# Mutating a nanobody against a bacterial copper chaperone

The starting design was a 118-residue nanobody lying across two helices and a loop of a copper chaperone from an Ignavibacteria bacterium. Nothing was measured in a lab: both the structures and the verdicts on each interface were computer predictions.

Target sequence: MKTVLFLIDGMTCHHCVKAVESALKSIGIDNYSVQIGSASVTFDENLLDEETIAAAIEDEGYKVISTQVELGDLDDFQM

Starting nanobody: QVQLVESGGGLVQPGGSLRLSCVASGFTPGIYLDNWFRQAPGKEREFVAGVLSDTGKTYYADSVKGRFTVSRDDAKNTVYLQMNSLKPEDTGVYYCKRVNLEEETALWGQGTQVTVSS

The predicted pose of the binder on its target:
Amino acid sequence: MKTVLFLIDGMTCHHCVKAVESALKSIGIDNYSVQIGSASVTFDENLLDEETIAAAIEDEGYKVISTQVELGDLDDFQM
Amino acid sequence: QVQLVESGGGLVQPGGSLRLSCVASGFTPGIYLDNWFRQAPGKEREFVAGVLSDTGKTYYADSVKGRFTVSRDDAKNTVYLQMNSLKPEDTGVYYCKRVNLEEETALWGQGTQVTVSS
Repeated sequence: MKTVLFLIDGMTCHHCVKAVESALKSIGIDNYSVQIGSASVTFDENLLDEETIAAAIEDEGYKVISTQVELGDLDDFQM
Repeated sequence: QVQLVESGGGLVQPGGSLRLSCVASGFTPGIYLDNWFRQAPGKEREFVAGVLSDTGKTYYADSVKGRFTVSRDDAKNTVYLQMNSLKPEDTGVYYCKRVNLEEETALWGQGTQVTVSS
């Protein structure tokens, strides 16, 4: 599993959040947190990739302006 | 026996067109996300386009929007990539990948070479 933070331009309201959530669900993602301006998405990197996820978000009319891969740093803090 | 077989690659001049095919065989009925990826020598494999089997919704990388079209023919179990206005930077091996969204499995094809050169 891989977690990526997507920074998203063009999201201005709660309806935008629901649209992004629906797009993520449509490609089989069930572990996400979407806010105005961003989405944190956890997915299986053997099934999906961040470019496919970005394309699904952008199909709703928004622009992914950057991504940040989170490589298990939070797990290290839990020792 | 499940299998994905790409075809349709070749050598083409800049501004030309190619149509790639990915024939899926041995798959049971299901919900699939079918993708095209490409890899140029010395670069990472990158997403090109995708299509959902249940809704027909399509997705494109920014670098190919307006030039490439992904489509499905359900009767032939085939996914197509129509590539127009080809550029040298489109050169690479093109792979199809099928994700079974219900079983959470994925399969890659063997790839087909596309070369855009004058």

Numbering is sequential along each chain, with no antibody scheme, and residues belong to the nanobody unless labelled as the target's.

On one helix, L52 lay against target S26, while L33 and L101 met target I27. Y59 bridged from target I27 to target A55, A56 and D59 on the other helix, where framework F47 also rested. K57 formed salt bridges with target D59 and E60, as K65 did with target E58. At the loop, V99, E104 and A106 gathered around target L47, K97 hydrogen-bonded to the backbone, and F37 covered target D49.

Each trial mutated the incumbent, meaning the best design so far.

## Trial 1: T58→P/Y59→T/L101→R/E104→D

T58→P/Y59→T/L101→R/E104→D was predicted to impair binding. Y59 in CDR2 had spanned both helices, and L101 in CDR3 had offered target I27 a nonpolar partner. Removing the ring or adding a charge could each have been costly, but the variant gave no reliable pose to inspect.

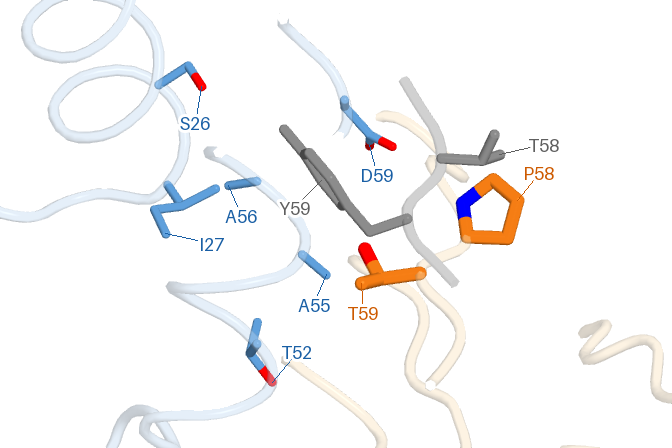
Y59→T and T58→P near target I27, A55, A56 and D59, with old side chains gray, new ones orange and target residues blue. Here and below, any dashes link polar atoms that lie close in one sampled model; the discussion ignores those that don't recur across predictions.

## Trial 2: V99→L/L101→Y

V99→L/L101→Y scored below the starting design. Both mutations enlarged CDR3 side chains, which had rested on target L47 and I27 respectively. The complex could not be modelled with confidence, and neither mutation could be singled out.

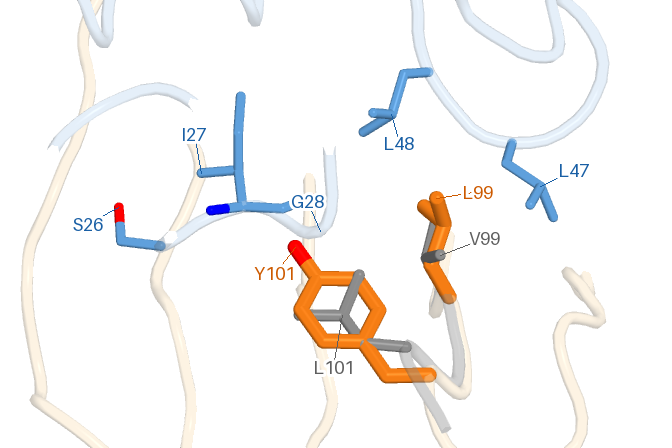
L101→Y and V99→L laid onto the earlier pose, near target I27, G28, L47 and L48.

## Trial 3: K97→Y

Predicted affinity decreased with K97→Y. This CDR3 lysine had hydrogen-bonded to the backbone of target N46 and L47. The new pose was uncertain, but a rigid ring probably could not replace a flexible amine reaching into that loop.

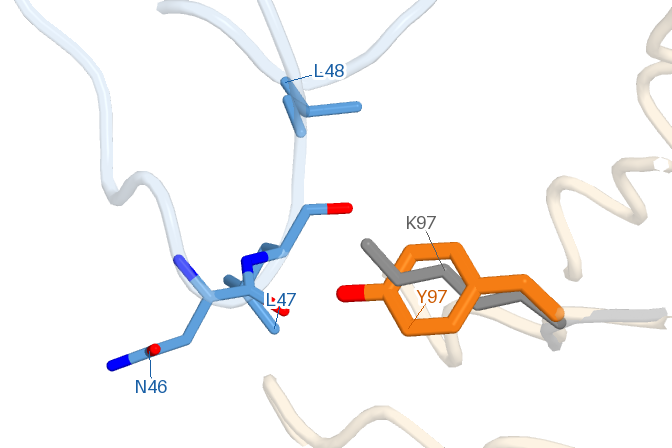
K97→Y overlaid on the earlier pose, beside target N46, L47 and L48.

## Trial 4: K57→P/L101→I

K57→P/L101→I was expected to hurt, leaving the starting design as the incumbent. No dependable pose emerged. Proline could not have kept the CDR2 salt bridges to target D59 and E60, though reshaping the side chain against target I27 may also have mattered.

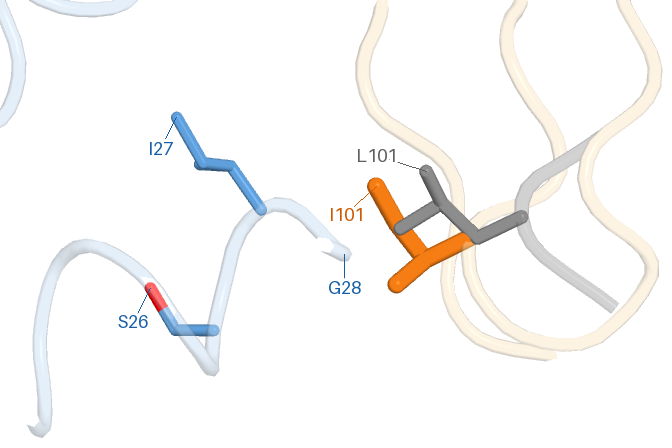
L101→I beside target S26, I27 and G28.

## Trial 5: N35→Q/L101→Y

N35→Q/L101→Y was predicted to improve binding and became the incumbent. N35 in CDR1 had only grazed target T52, whereas the longer glutamine hydrogen-bonded to it. Y101 kept the packing on target I27 and added a hydrogen bond to its backbone.

These gains apparently outweighed the loss of L33's contact with target I27, K57's packing on target D59 and K65's salt bridge. Since L101→Y had also appeared in trial 2, its value may have depended on the accompanying mutation.

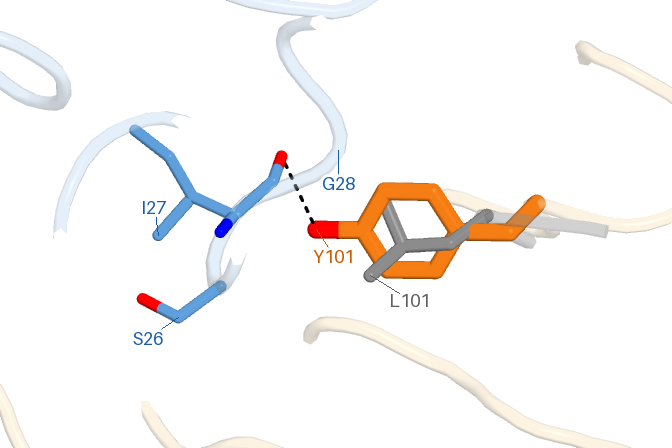
L101→Y beside target S26, I27 and G28.

## Trial 6: T58→S/Y101→W

T58→S/Y101→W scored far below the new incumbent and could not be placed reliably. T58 had only brushed target D59, so the likelier cause was exchanging the hydrogen-bonding tyrosine at target I27 for a bulkier ring with no hydroxyl.

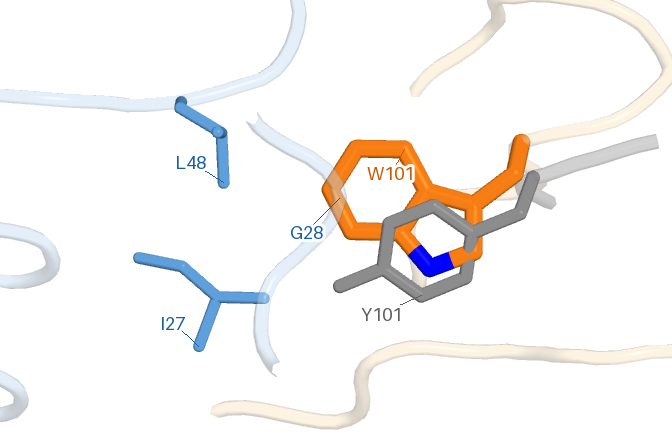
Y101→W near target I27, G28 and L48.

## Trial 7: V99→L

On its own, V99→L was predicted to be very harmful. Valine had sat against target L47, and leucine left the pose unresolved. Both are hydrophobic, which suggested a problem of shape in this version of CDR3.

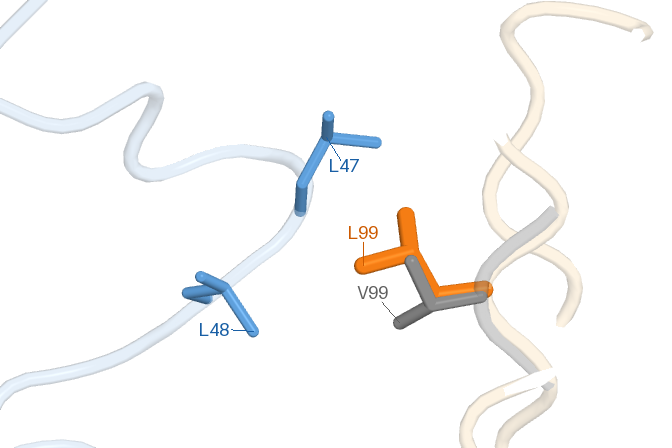
V99→L superimposed on the earlier pose, beside target L47 and L48.

## Trial 8: E104→R

E104→R was expected to hurt binding. The CDR3 glutamate had made only glancing contact with target L47, and the charge reversal yielded no trustworthy pose, so the contacts did not explain the decline.

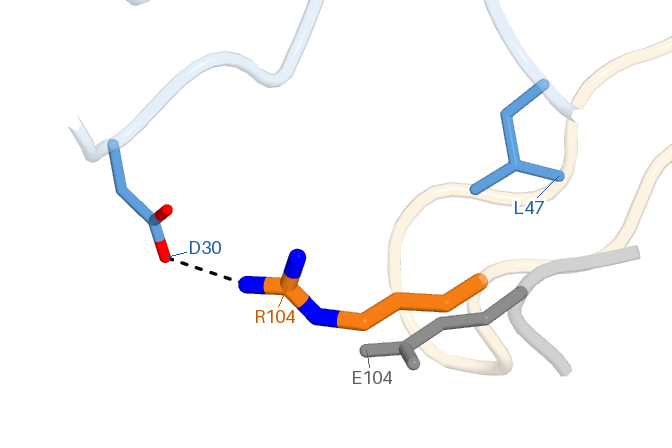
E104→R with target D30 and L47.

## Trial 9: Y101→W/E104→N

Predicted affinity fell sharply with Y101→W/E104→N, and the binding mode became uncertain. As in trial 6, tryptophan came with a mutation at a marginal contact. That strengthened the suspicion, without proving it, that the site around target I27 preferred tyrosine.

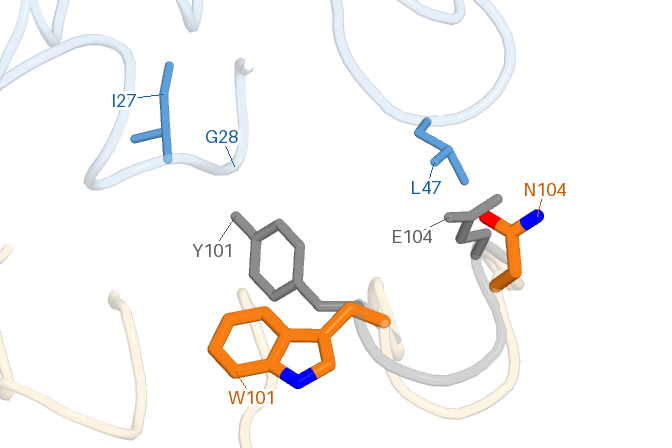
Y101→W and E104→N laid onto the earlier pose, near target I27, G28 and L47.

## Trial 10: Y59→H

Y59→H was predicted to impair binding severely. In the incumbent, Y59 hydrogen-bonded to target S26 and lay across target I27, A55, A56 and D59. Histidine gave no convincing pose, perhaps because its smaller, more polar ring covered this largely nonpolar patch poorly.

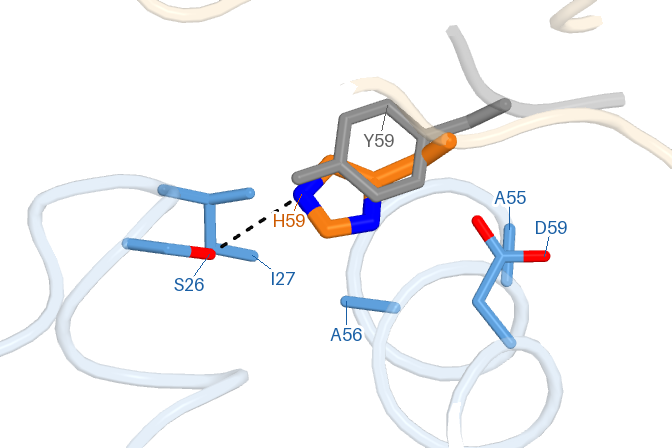
Y59→H among target S26, I27, A55, A56 and D59.

## Trial 11: K57→S/Y59→W/E104→Y/T105→I

K57→S/Y59→W/E104→Y/T105→I scored far below the incumbent, with no reliable placement. Serine removed the charge facing target D59 and E60, and tryptophan may have fitted badly between the helices. The two CDR3 positions had only skimmed target L47, though they could not be ruled out.

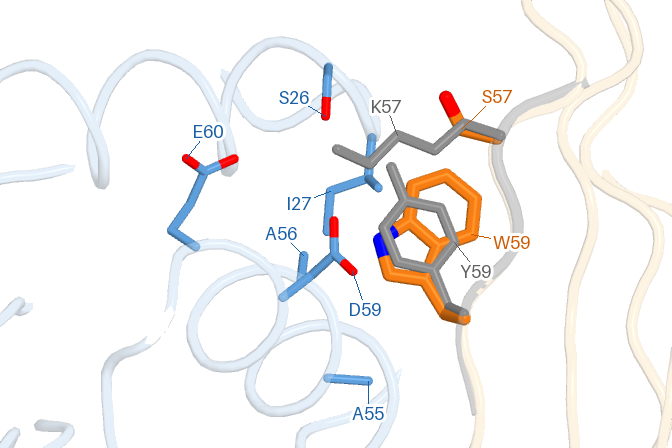
Y59→W and K57→S overlaid on the earlier pose, near target I27, A55, D59 and E60.

## Trial 12: N100→D

N100→D was predicted to be helpful and was carried forward. Neither side chain at this CDR3 position touched the target consistently, so the contacts offered no explanation. An indirect effect on the loop carrying V99 and Y101 was one possibility.

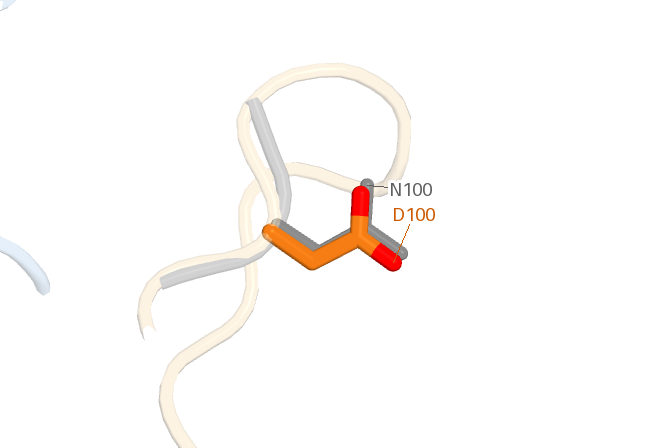
N100→D, with no target residue close enough to be drawn.

## Trial 13: P29→L/I31→R/V99→L/E104→R

Predicted affinity increased greatly with P29→L/I31→R/V99→L/E104→R, and all four mutations entered the incumbent. In CDR1, R31 hydrogen-bonded to the backbone of target S26, whereas isoleucine had made no lasting contact. L99 extended valine's packing on target L47 to target L48. Position 29 remained without a steady partner, R104 merely brushed target L47, and Y59 lost its hydrogen bond to target S26.

V99→L and E104→R had each been predicted to hurt alone. The altered CDR1, the presence of D100 or their own pairing may have changed how they fitted, but no single mutation could take the credit.

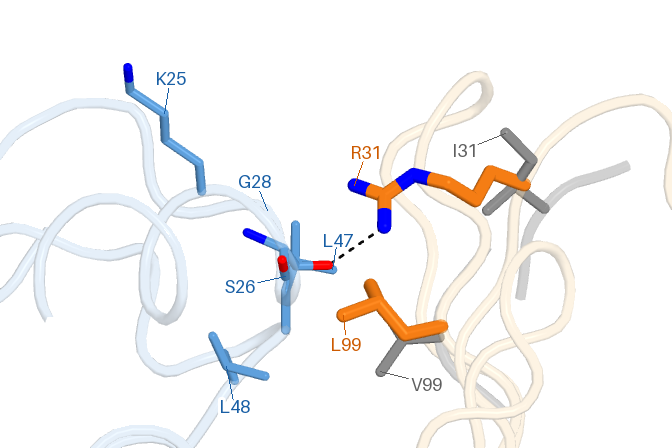
V99→L and I31→R with target K25, S26, G28, L47 and L48.

## Trial 14: L52→F/L99→K/R104→N/T105→K

L52→F/L99→K/R104→N/T105→K was expected to hurt badly, and its pose was unresolved. Lysine put a charge where L99 had met target L47 and L48, a plausible penalty, while phenylalanine in CDR2 may have crowded target S26. The other two positions had been peripheral.

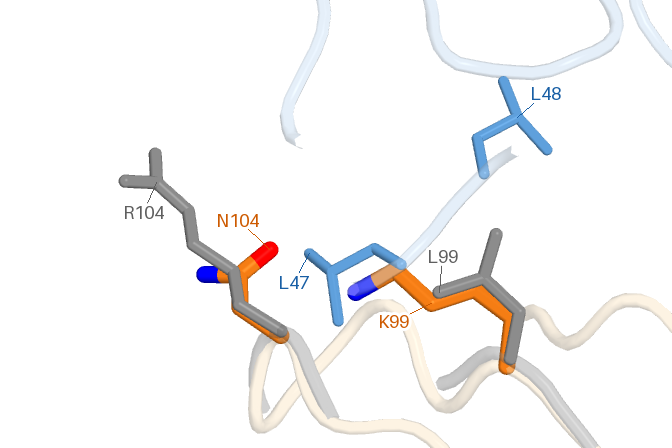
L99→K and R104→N superimposed on the earlier pose, near target L47 and L48.

## Trial 15: T58→V/Y101→W

T58→V/Y101→W scored far below the incumbent. Valine grazed target D59 just as threonine had. Tryptophan retained the packing on target I27 and G28 but lost the backbone hydrogen bond, suggesting that aromatic contact alone was insufficient here.

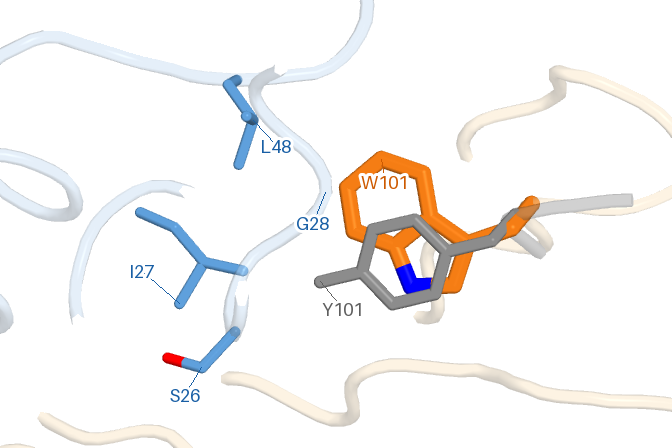
Y101→W near target S26, I27, G28 and L48.

## Trial 16: R31→N/Y32→I/Y101→L/A106→F

R31→N/Y32→I/Y101→L/A106→F was predicted to be very harmful. N31 lost the hydrogen bond to target S26, and L101 still lay on target I27 but neither bonded to its backbone nor reached target G28. Position 32 had no steady contact either way. F106 added packing on target N46, apparently too little to compensate.

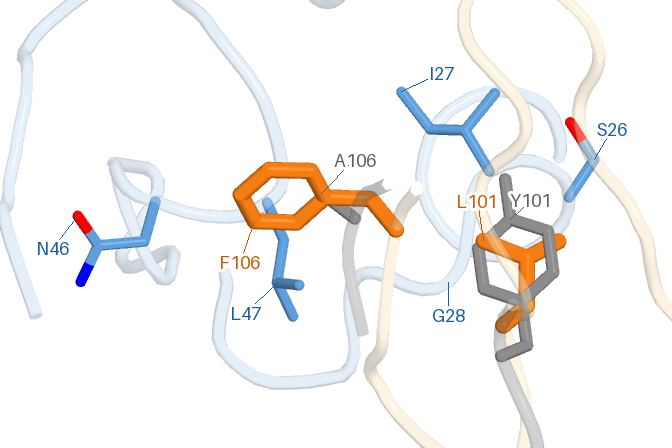
Y101→L and A106→F with target S26, I27, G28, N46 and L47.

## Trial 17: L99→W

With L99→W, predicted affinity dropped steeply. Leucine had fitted against target L47 and L48, whereas tryptophan produced no credible pose. The indole was probably too large for the space beside this loop.

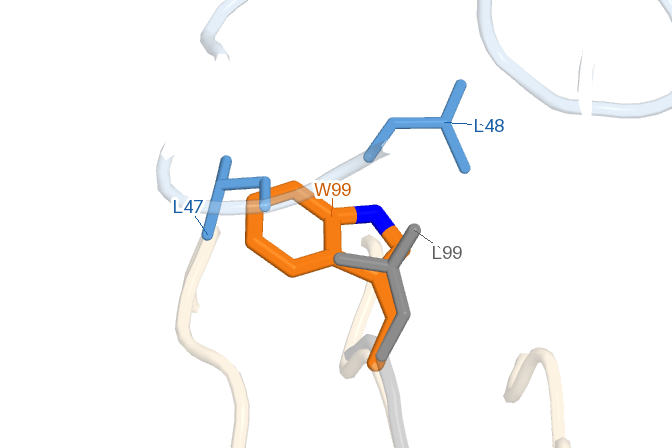
L99→W laid onto the earlier pose, beside target L47 and L48.

## Trial 18: Y59→S/Y101→L

Y59→S/Y101→L was predicted to impair binding greatly. Of Y59's broad footprint, serine kept only target A55, and L101 again kept just the packing on target I27. Elsewhere, R31 lost its hydrogen bond and A106 its packing on target L47. L33 returned to target I27 and R104 bonded to the backbone of target G28, suggesting a shifted interface that did not recover the losses.

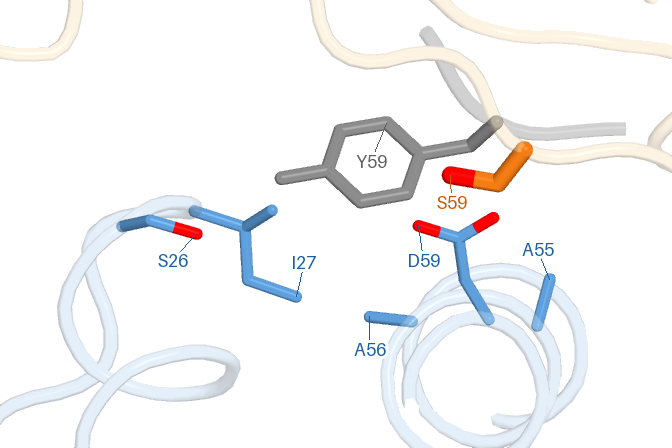
Y59→S among target S26, I27, A55, A56 and D59.

## Trial 19: Y101→D

Y101→D scored far below the incumbent and could not be positioned with confidence. This lone mutation replaced the ring covering target I27 and G28 with a short carboxylate, which presumably suited the nonpolar surface poorly and could not reproduce tyrosine's hydrogen bond.

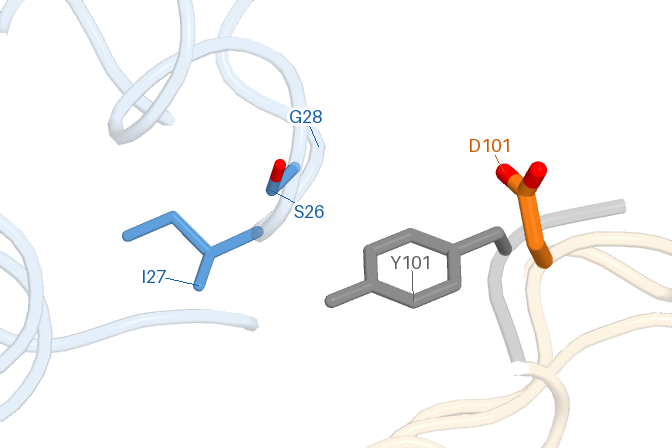
Y101→D overlaid on the earlier pose, beside target S26, I27 and G28.

## The final design and what the target favored

The best design came from trial 13 and scored far above the start. It carried P29→L/I31→R/N35→Q/V99→L/N100→D/L101→Y/E104→R, and its interface was predicted with confidence.

Final nanobody: QVQLVESGGGLVQPGGSLRLSCVASGFTLGRYLDQWFRQAPGKEREFVAGVLSDTGKTYYADSVKGRFTVSRDDAKNTVYLQMNSLKPEDTGVYYCKRLDYEERTALWGQGTQVTVSS

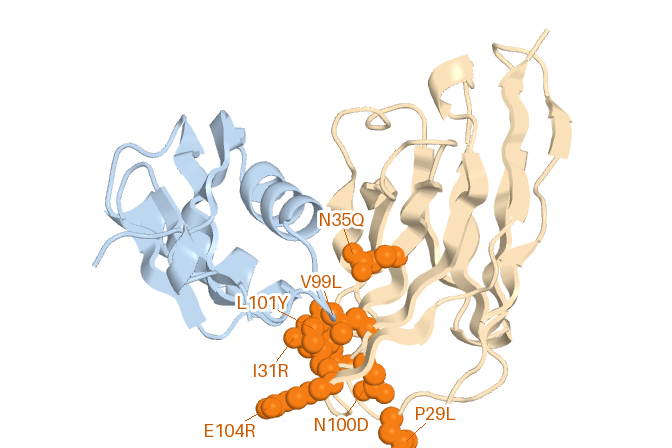
The final complex, with the target pale blue, the nanobody pale orange and side chains that differ from the start as orange spheres.

The predictions favored two tyrosines around target I27: Y59 spanning the helices, and Y101 combining packing with a backbone hydrogen bond. At the target's loop they favored K97 for reaching the backbone and a medium-sized aliphatic residue at 99 against target L47, either valine or leucine depending on the surrounding sequence.

The best model also used long polar side chains, with R31 reaching the backbone of target S26, Q35 bonding to target T52 and K57 pairing with target D59 and E60, although none was tested alone. D100 was favored despite having no steady contact. F37, F47, L52 and A106 supplied further packing.

The predictions argued against replacing either tyrosine, even with another aromatic residue, against giving up the lysines at 57 and 97, and against charge or great bulk at 99. They also showed that a mutation disfavored alone could belong to a favored combination.